Student: The target is a KOW domain-containing protein from Intramacronucleata, and the sequence may be just one domain of it.

Target: MGKIMKPGRVVILLAGRHAGKKAIIVRQHDDGKKDKKFAHALVAGIERNPLKVTGRMSQKKIARRSKVKPFVKLVNYNHLMPTRYLVATEIDLKTSVSEDKLANKESRKQMKREVRKLFEEKYNNPAPKSDKTNHVGFFFKKLRF

The binder is an antibody Fv, with a heavy chain (HC) and a light chain (LC), each numbered sequentially.

Starting design: VH: EVQLVESGGGLIQPGGSLRLSCAASGLTIGSNLMHWVRQAPGKGLEWVSVLLANGRTRYADSVKGRFTISRNNSKNTLYLQMNSLRAEDTAIYYCARPYLAGLLSWGQGTLVTVSS VL: DIQMTQSPSSVSASVGDRVTITCRASQGDIYDLAWYQQKPGKAPQLLIYAGDYKPSGVPPRFSGSGSGTDFTLTITSLQPEDFASYYCQQASIPMLITFGGGTKVEIK

Where is the site?

Tutor: It is mostly loops and short stretches of strand. It takes in the target's N-terminus, the region from R9 to A15, the run from Y77 to Y85, and the C-terminal end around F138 and F145. Every structure here, and every gain, loss or tie, is a computed estimate and not a measurement.

Student: What does HC S31D do, in CDR-H1?

Tutor: By the model, it is more likely to bind, and it becomes the parent for the next trial. HC S31 only grazes target N78 and H79, whereas D31 hydrogen-bonds to H79 through its own backbone. The substitution may help by settling the loop against the target, since that bond does not use the new carboxylate.

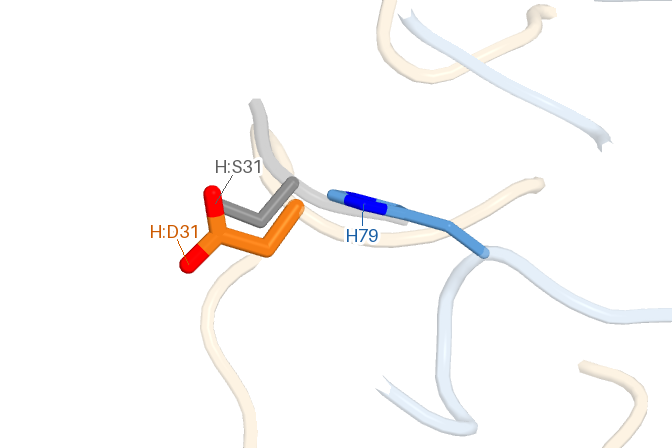
HC S31D beside target H79, with the old side chain gray, the new one orange and target residues blue. The close-ups each come from a single predicted structure, whose polar contacts are dashed; the text counts only contacts that most of the models share.

Student: What about HC R58Y, in CDR-H2?

Tutor: The model rates it less likely to bind, so the parent stays. HC R58 has no lasting contact with the target, and the tyrosine adds a hydrogen bond to the backbone of target F145. The contacts therefore don't explain the drop.

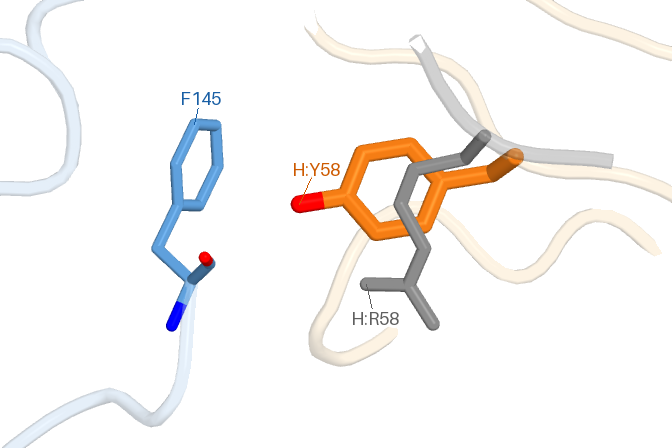
HC R58Y beside target F145.

Student: And HC L33F, back in CDR-H1?

Tutor: Binding is less likely by the model, and leucine is kept. Both side chains rest against target L14, but with phenylalanine, LC M95 loses its contact with target F145. The larger, stiffer ring may shift the neighbouring packing without adding a partner of its own.

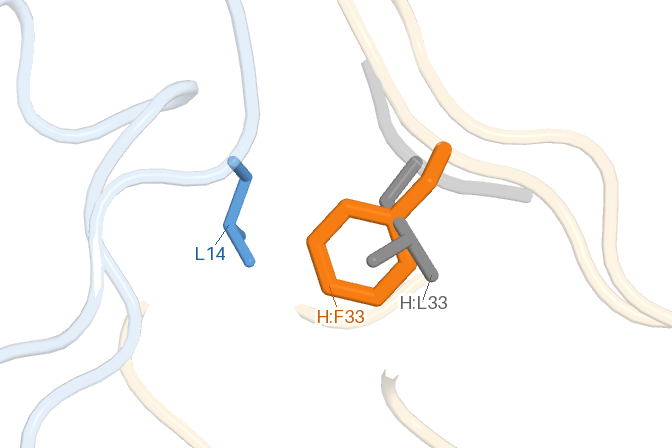
HC L33F beside target L14.

Student: How does LC Y31N/L33P fare, in CDR-L1?

Tutor: This design is more likely to bind, by the model, and both substitutions are carried forward. LC Y31 lies against target I12, M81, T83, Y85 and F138, with a backbone-to-backbone hydrogen bond to R84. N31 keeps the T83 contact and uses its amide to hydrogen-bond to the backbone of P82 and R84.

Its neighbours join in: the backbones of LC D29 and I30 now bond to target R84, and I30 meets M81. Removing the bulky ring seems to let the loop pair more closely with the target's main chain. LC position 33 has no steady contact either way, but proline could shape the loop, so neither substitution can take the credit alone.

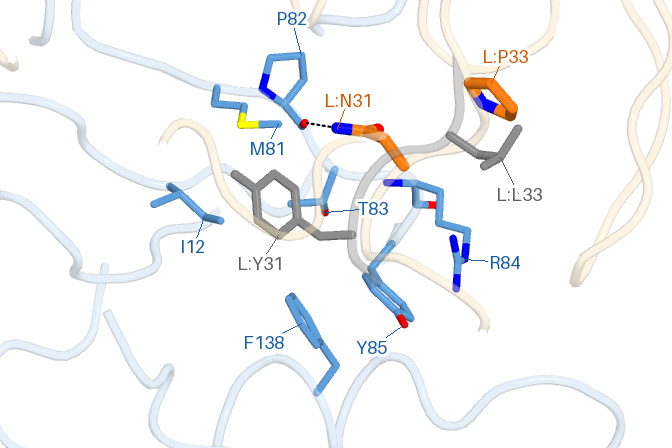
LC Y31N/L33P with target I12, M81, P82, T83, R84, Y85 and F138.

Student: What happens with HC A101P and LC P94N together, in the CDR3 loops?

Tutor: The pair is less likely to bind in the model and is dropped. HC position 101 sits against target P82 as either alanine or proline. LC P94, however, nestles among target L14, M81 and F145, while N94 only brushes R144. Taking a nonpolar ring off that hydrophobic patch is a plausible cause, though the substitutions are not tested separately.

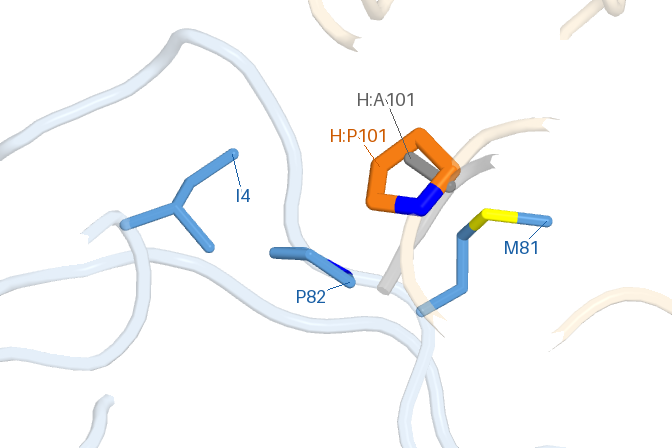
HC A101P with target I4, M81 and P82.

Student: What does HC A53V do, in CDR-H2?

Tutor: It makes binding more likely, by the model, and joins the parent. HC A53 hardly reaches target L14 and A15, whereas valine sits firmly against A15. Its extra methyl groups probably fill a small gap at this nonpolar spot.

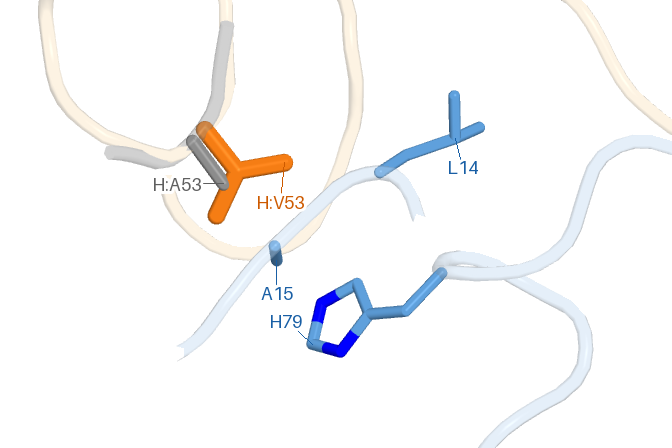
HC A53V with target L14, A15 and H79.

Student: And lengthening the acid, with HC D31E?

Tutor: The model finds it about as likely to bind as the parent, so aspartate stays. Glutamate keeps the backbone hydrogen bond to target H79 and also bonds to it through its side chain. Elsewhere, LC D52 comes to touch target M1. These additions bring no clear benefit, perhaps because a flexible side chain pays for being held in place.

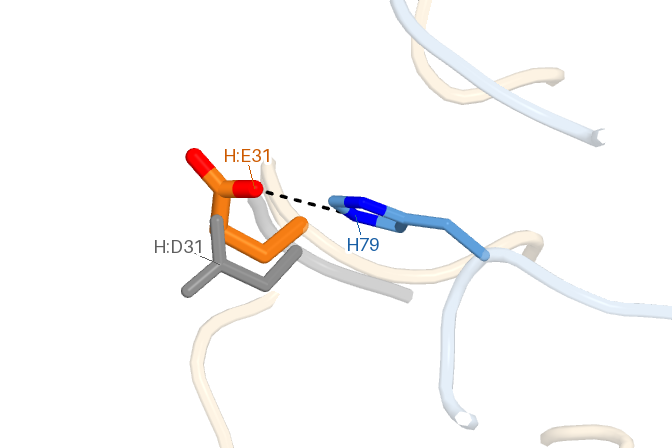
HC D31E beside target H79.

Student: What about HC P98L, in CDR-H3?

Tutor: The modelled likelihood of binding is essentially unchanged, and proline remains. Neither residue makes a steady contact with the target, and the loop appears to tolerate losing proline's rigidity here.

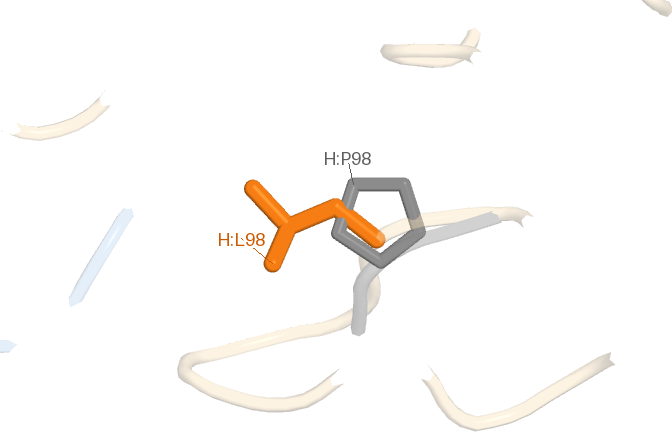
HC P98L, with no target residue close enough to be drawn.

Student: How does HC A101M turn out, in the same loop?

Tutor: It is less likely to bind, by the model, so alanine is retained. Methionine extends the contact from target P82 to M81 as well, but LC Y53 loses its hydrogen bond to target R9. The longer side chain may nudge the binder out of position, gaining locally at a cost elsewhere.

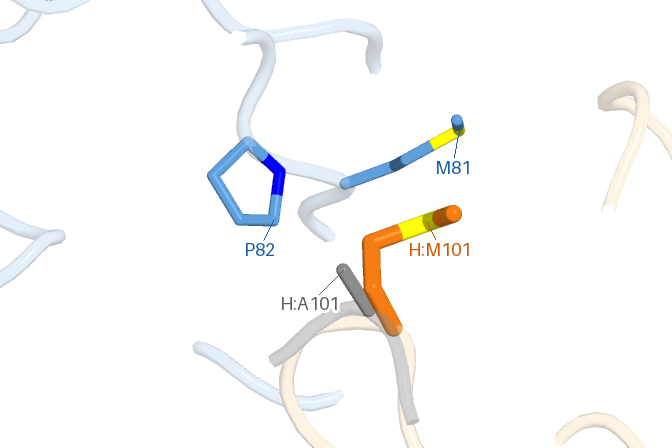
HC A101M with target M81 and P82.

Student: What comes of LC Y49R/Y53L?

Tutor: By the model, binding becomes less likely, and both tyrosines stay. LC Y53, in CDR-L2, lies along target G2, K3 and I4 and hydrogen-bonds to R9. Leucine keeps only I4, having neither the broad ring nor the hydroxyl. In the framework, LC Y49 skims I4, while R49 finds no stable partner. HC L100 gains contact with target Y77, which evidently doesn't compensate. The weaker hold on the N-terminus is a reasonable explanation, but either substitution could contribute.

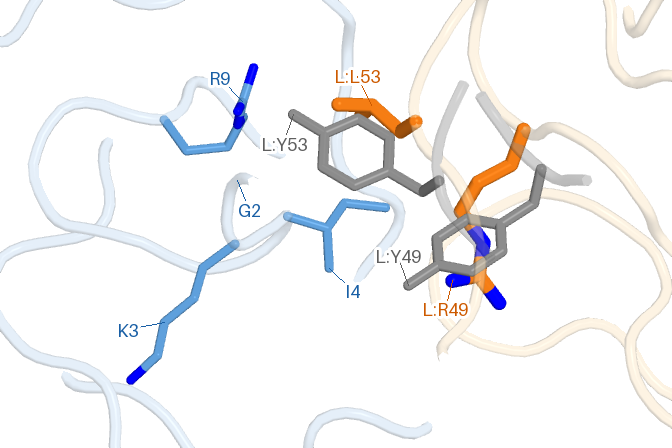
LC Y49R/Y53L with target G2, K3, I4 and R9.

Student: And HC P98L combined with LC M95L?

Tutor: This is neither clearly more nor less likely to bind in the model, so the parent is unchanged. In CDR-L3, leucine covers target M81 as methionine does, suggesting that either nonpolar side chain serves. HC L98 now just grazes M81, and HC L100 picks up target Y77, with no evident payoff.

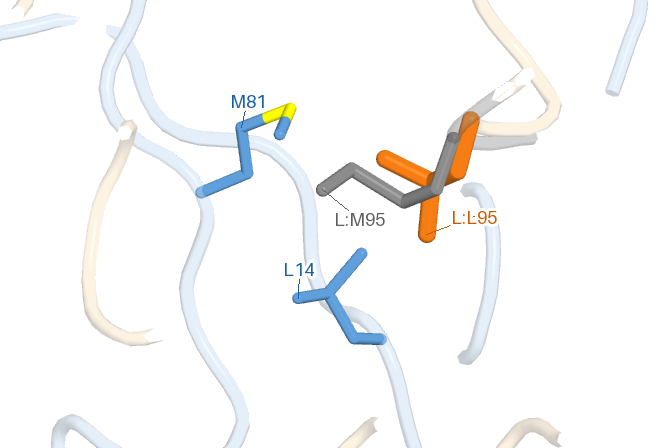
LC M95L with target L14 and M81.

Student: What if the charge is removed, with HC D31N?

Tutor: It is about equally likely to bind, by the model, and aspartate is kept. Asparagine preserves the backbone hydrogen bond to target H79. Since D, E and N all make that bond and fare alike, the backbone's placement seems to matter more than a negative charge.

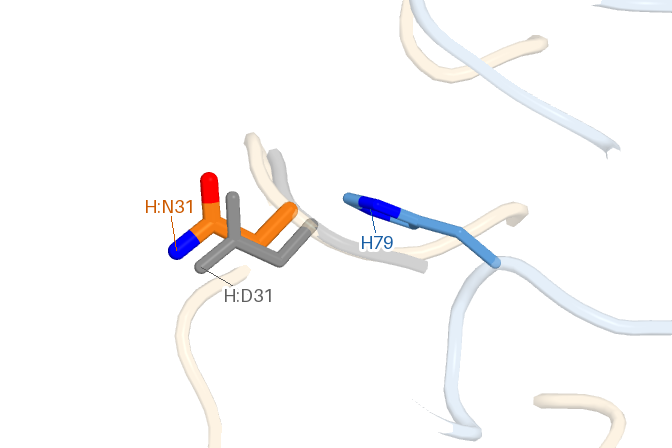
HC D31N beside target H79.

Student: How about HC R97D with LC Y53L?

Tutor: The model makes this far less likely to bind, and it is discarded. HC R97, in CDR-H3, barely reaches target N78. D97 forms a salt bridge with target K36, and the backbone of HC D31 gains a bond to N78. Against that, HC L52 comes off target F145, and LC L53 again keeps I4 while giving up G2, K3 and R9.

Both ends of the target chain thus lose contacts. The charge reversal may also disturb the base of CDR-H3, but neither substitution is tested alone, so the blame can't be divided.

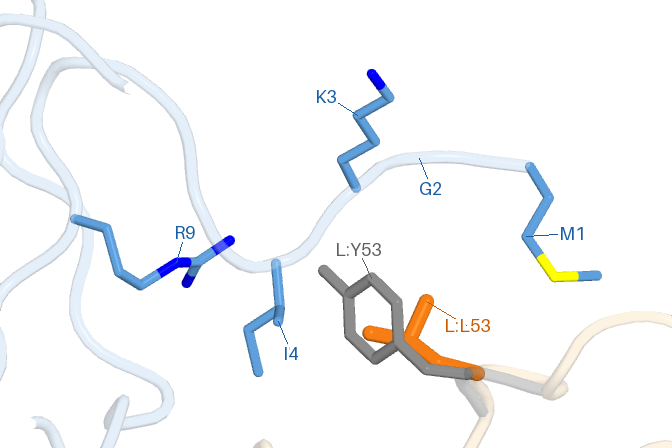
LC Y53L with target M1, G2, K3, I4 and R9.

Student: What does HC L33V do?

Tutor: By the model, it leaves the likelihood of binding much the same, so leucine stays. The shorter valine only just reaches target L14, while LC Y49 settles onto target I4. Given the phenylalanine result, this position seems to accept a smaller side chain more readily than a bulkier one.

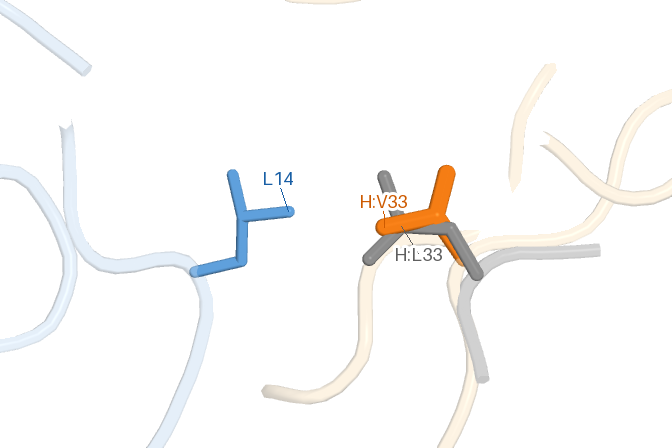
HC L33V beside target L14.

Student: Which design is best overall?

Tutor: The one carrying HC S31D/A53V and LC Y31N/L33P. By the model, it is far more likely to bind than the starting design, and its interface is predicted with confidence.

Final design: VH: EVQLVESGGGLIQPGGSLRLSCAASGLTIGDNLMHWVRQAPGKGLEWVSVLLVNGRTRYADSVKGRFTISRNNSKNTLYLQMNSLRAEDTAIYYCARPYLAGLLSWGQGTLVTVSS VL: DIQMTQSPSSVSASVGDRVTITCRASQGDINDPAWYQQKPGKAPQLLIYAGDYKPSGVPPRFSGSGSGTDFTLTITSLQPEDFASYYCQQASIPMLITFGGGTKVEIK

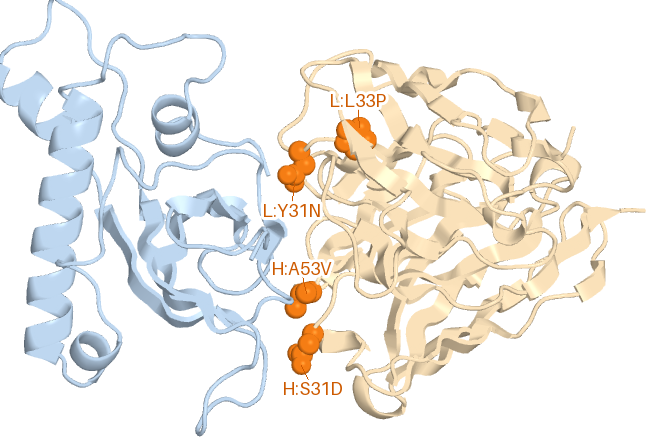
The whole final complex, with the target pale blue, the binder pale orange and the side chains that differ from the start as orange spheres.

Student: So what does this target want from a binder?

Tutor: The predictions favor a CDR-L1 that pairs with the target around P82 to R84. LC N31 supplies a small polar side chain, introduced together with P33, while the D29 and I30 backbones bond to R84 and LC D32 forms a salt bridge with it. They also favor tyrosine at LC 53 for the target's N-terminus and R9, and D, E or N at HC 31 beside H79.

The rest is largely nonpolar fit: HC V53 on target A15, leucine or valine at HC 33 near L14, HC A101 on P82, methionine or leucine at LC 95 on M81, and HC L52 and LC P94 on F145. HC Y99 and L100 cover target Y77 and M5, though neither is varied.

The predictions disfavor extra bulk at HC 33 or 101, tyrosine at HC 58, and the combinations that replace LC Y53 or P94. A new hydrogen bond or salt bridge does not ensure a predicted gain, especially when established contacts are lost along the way.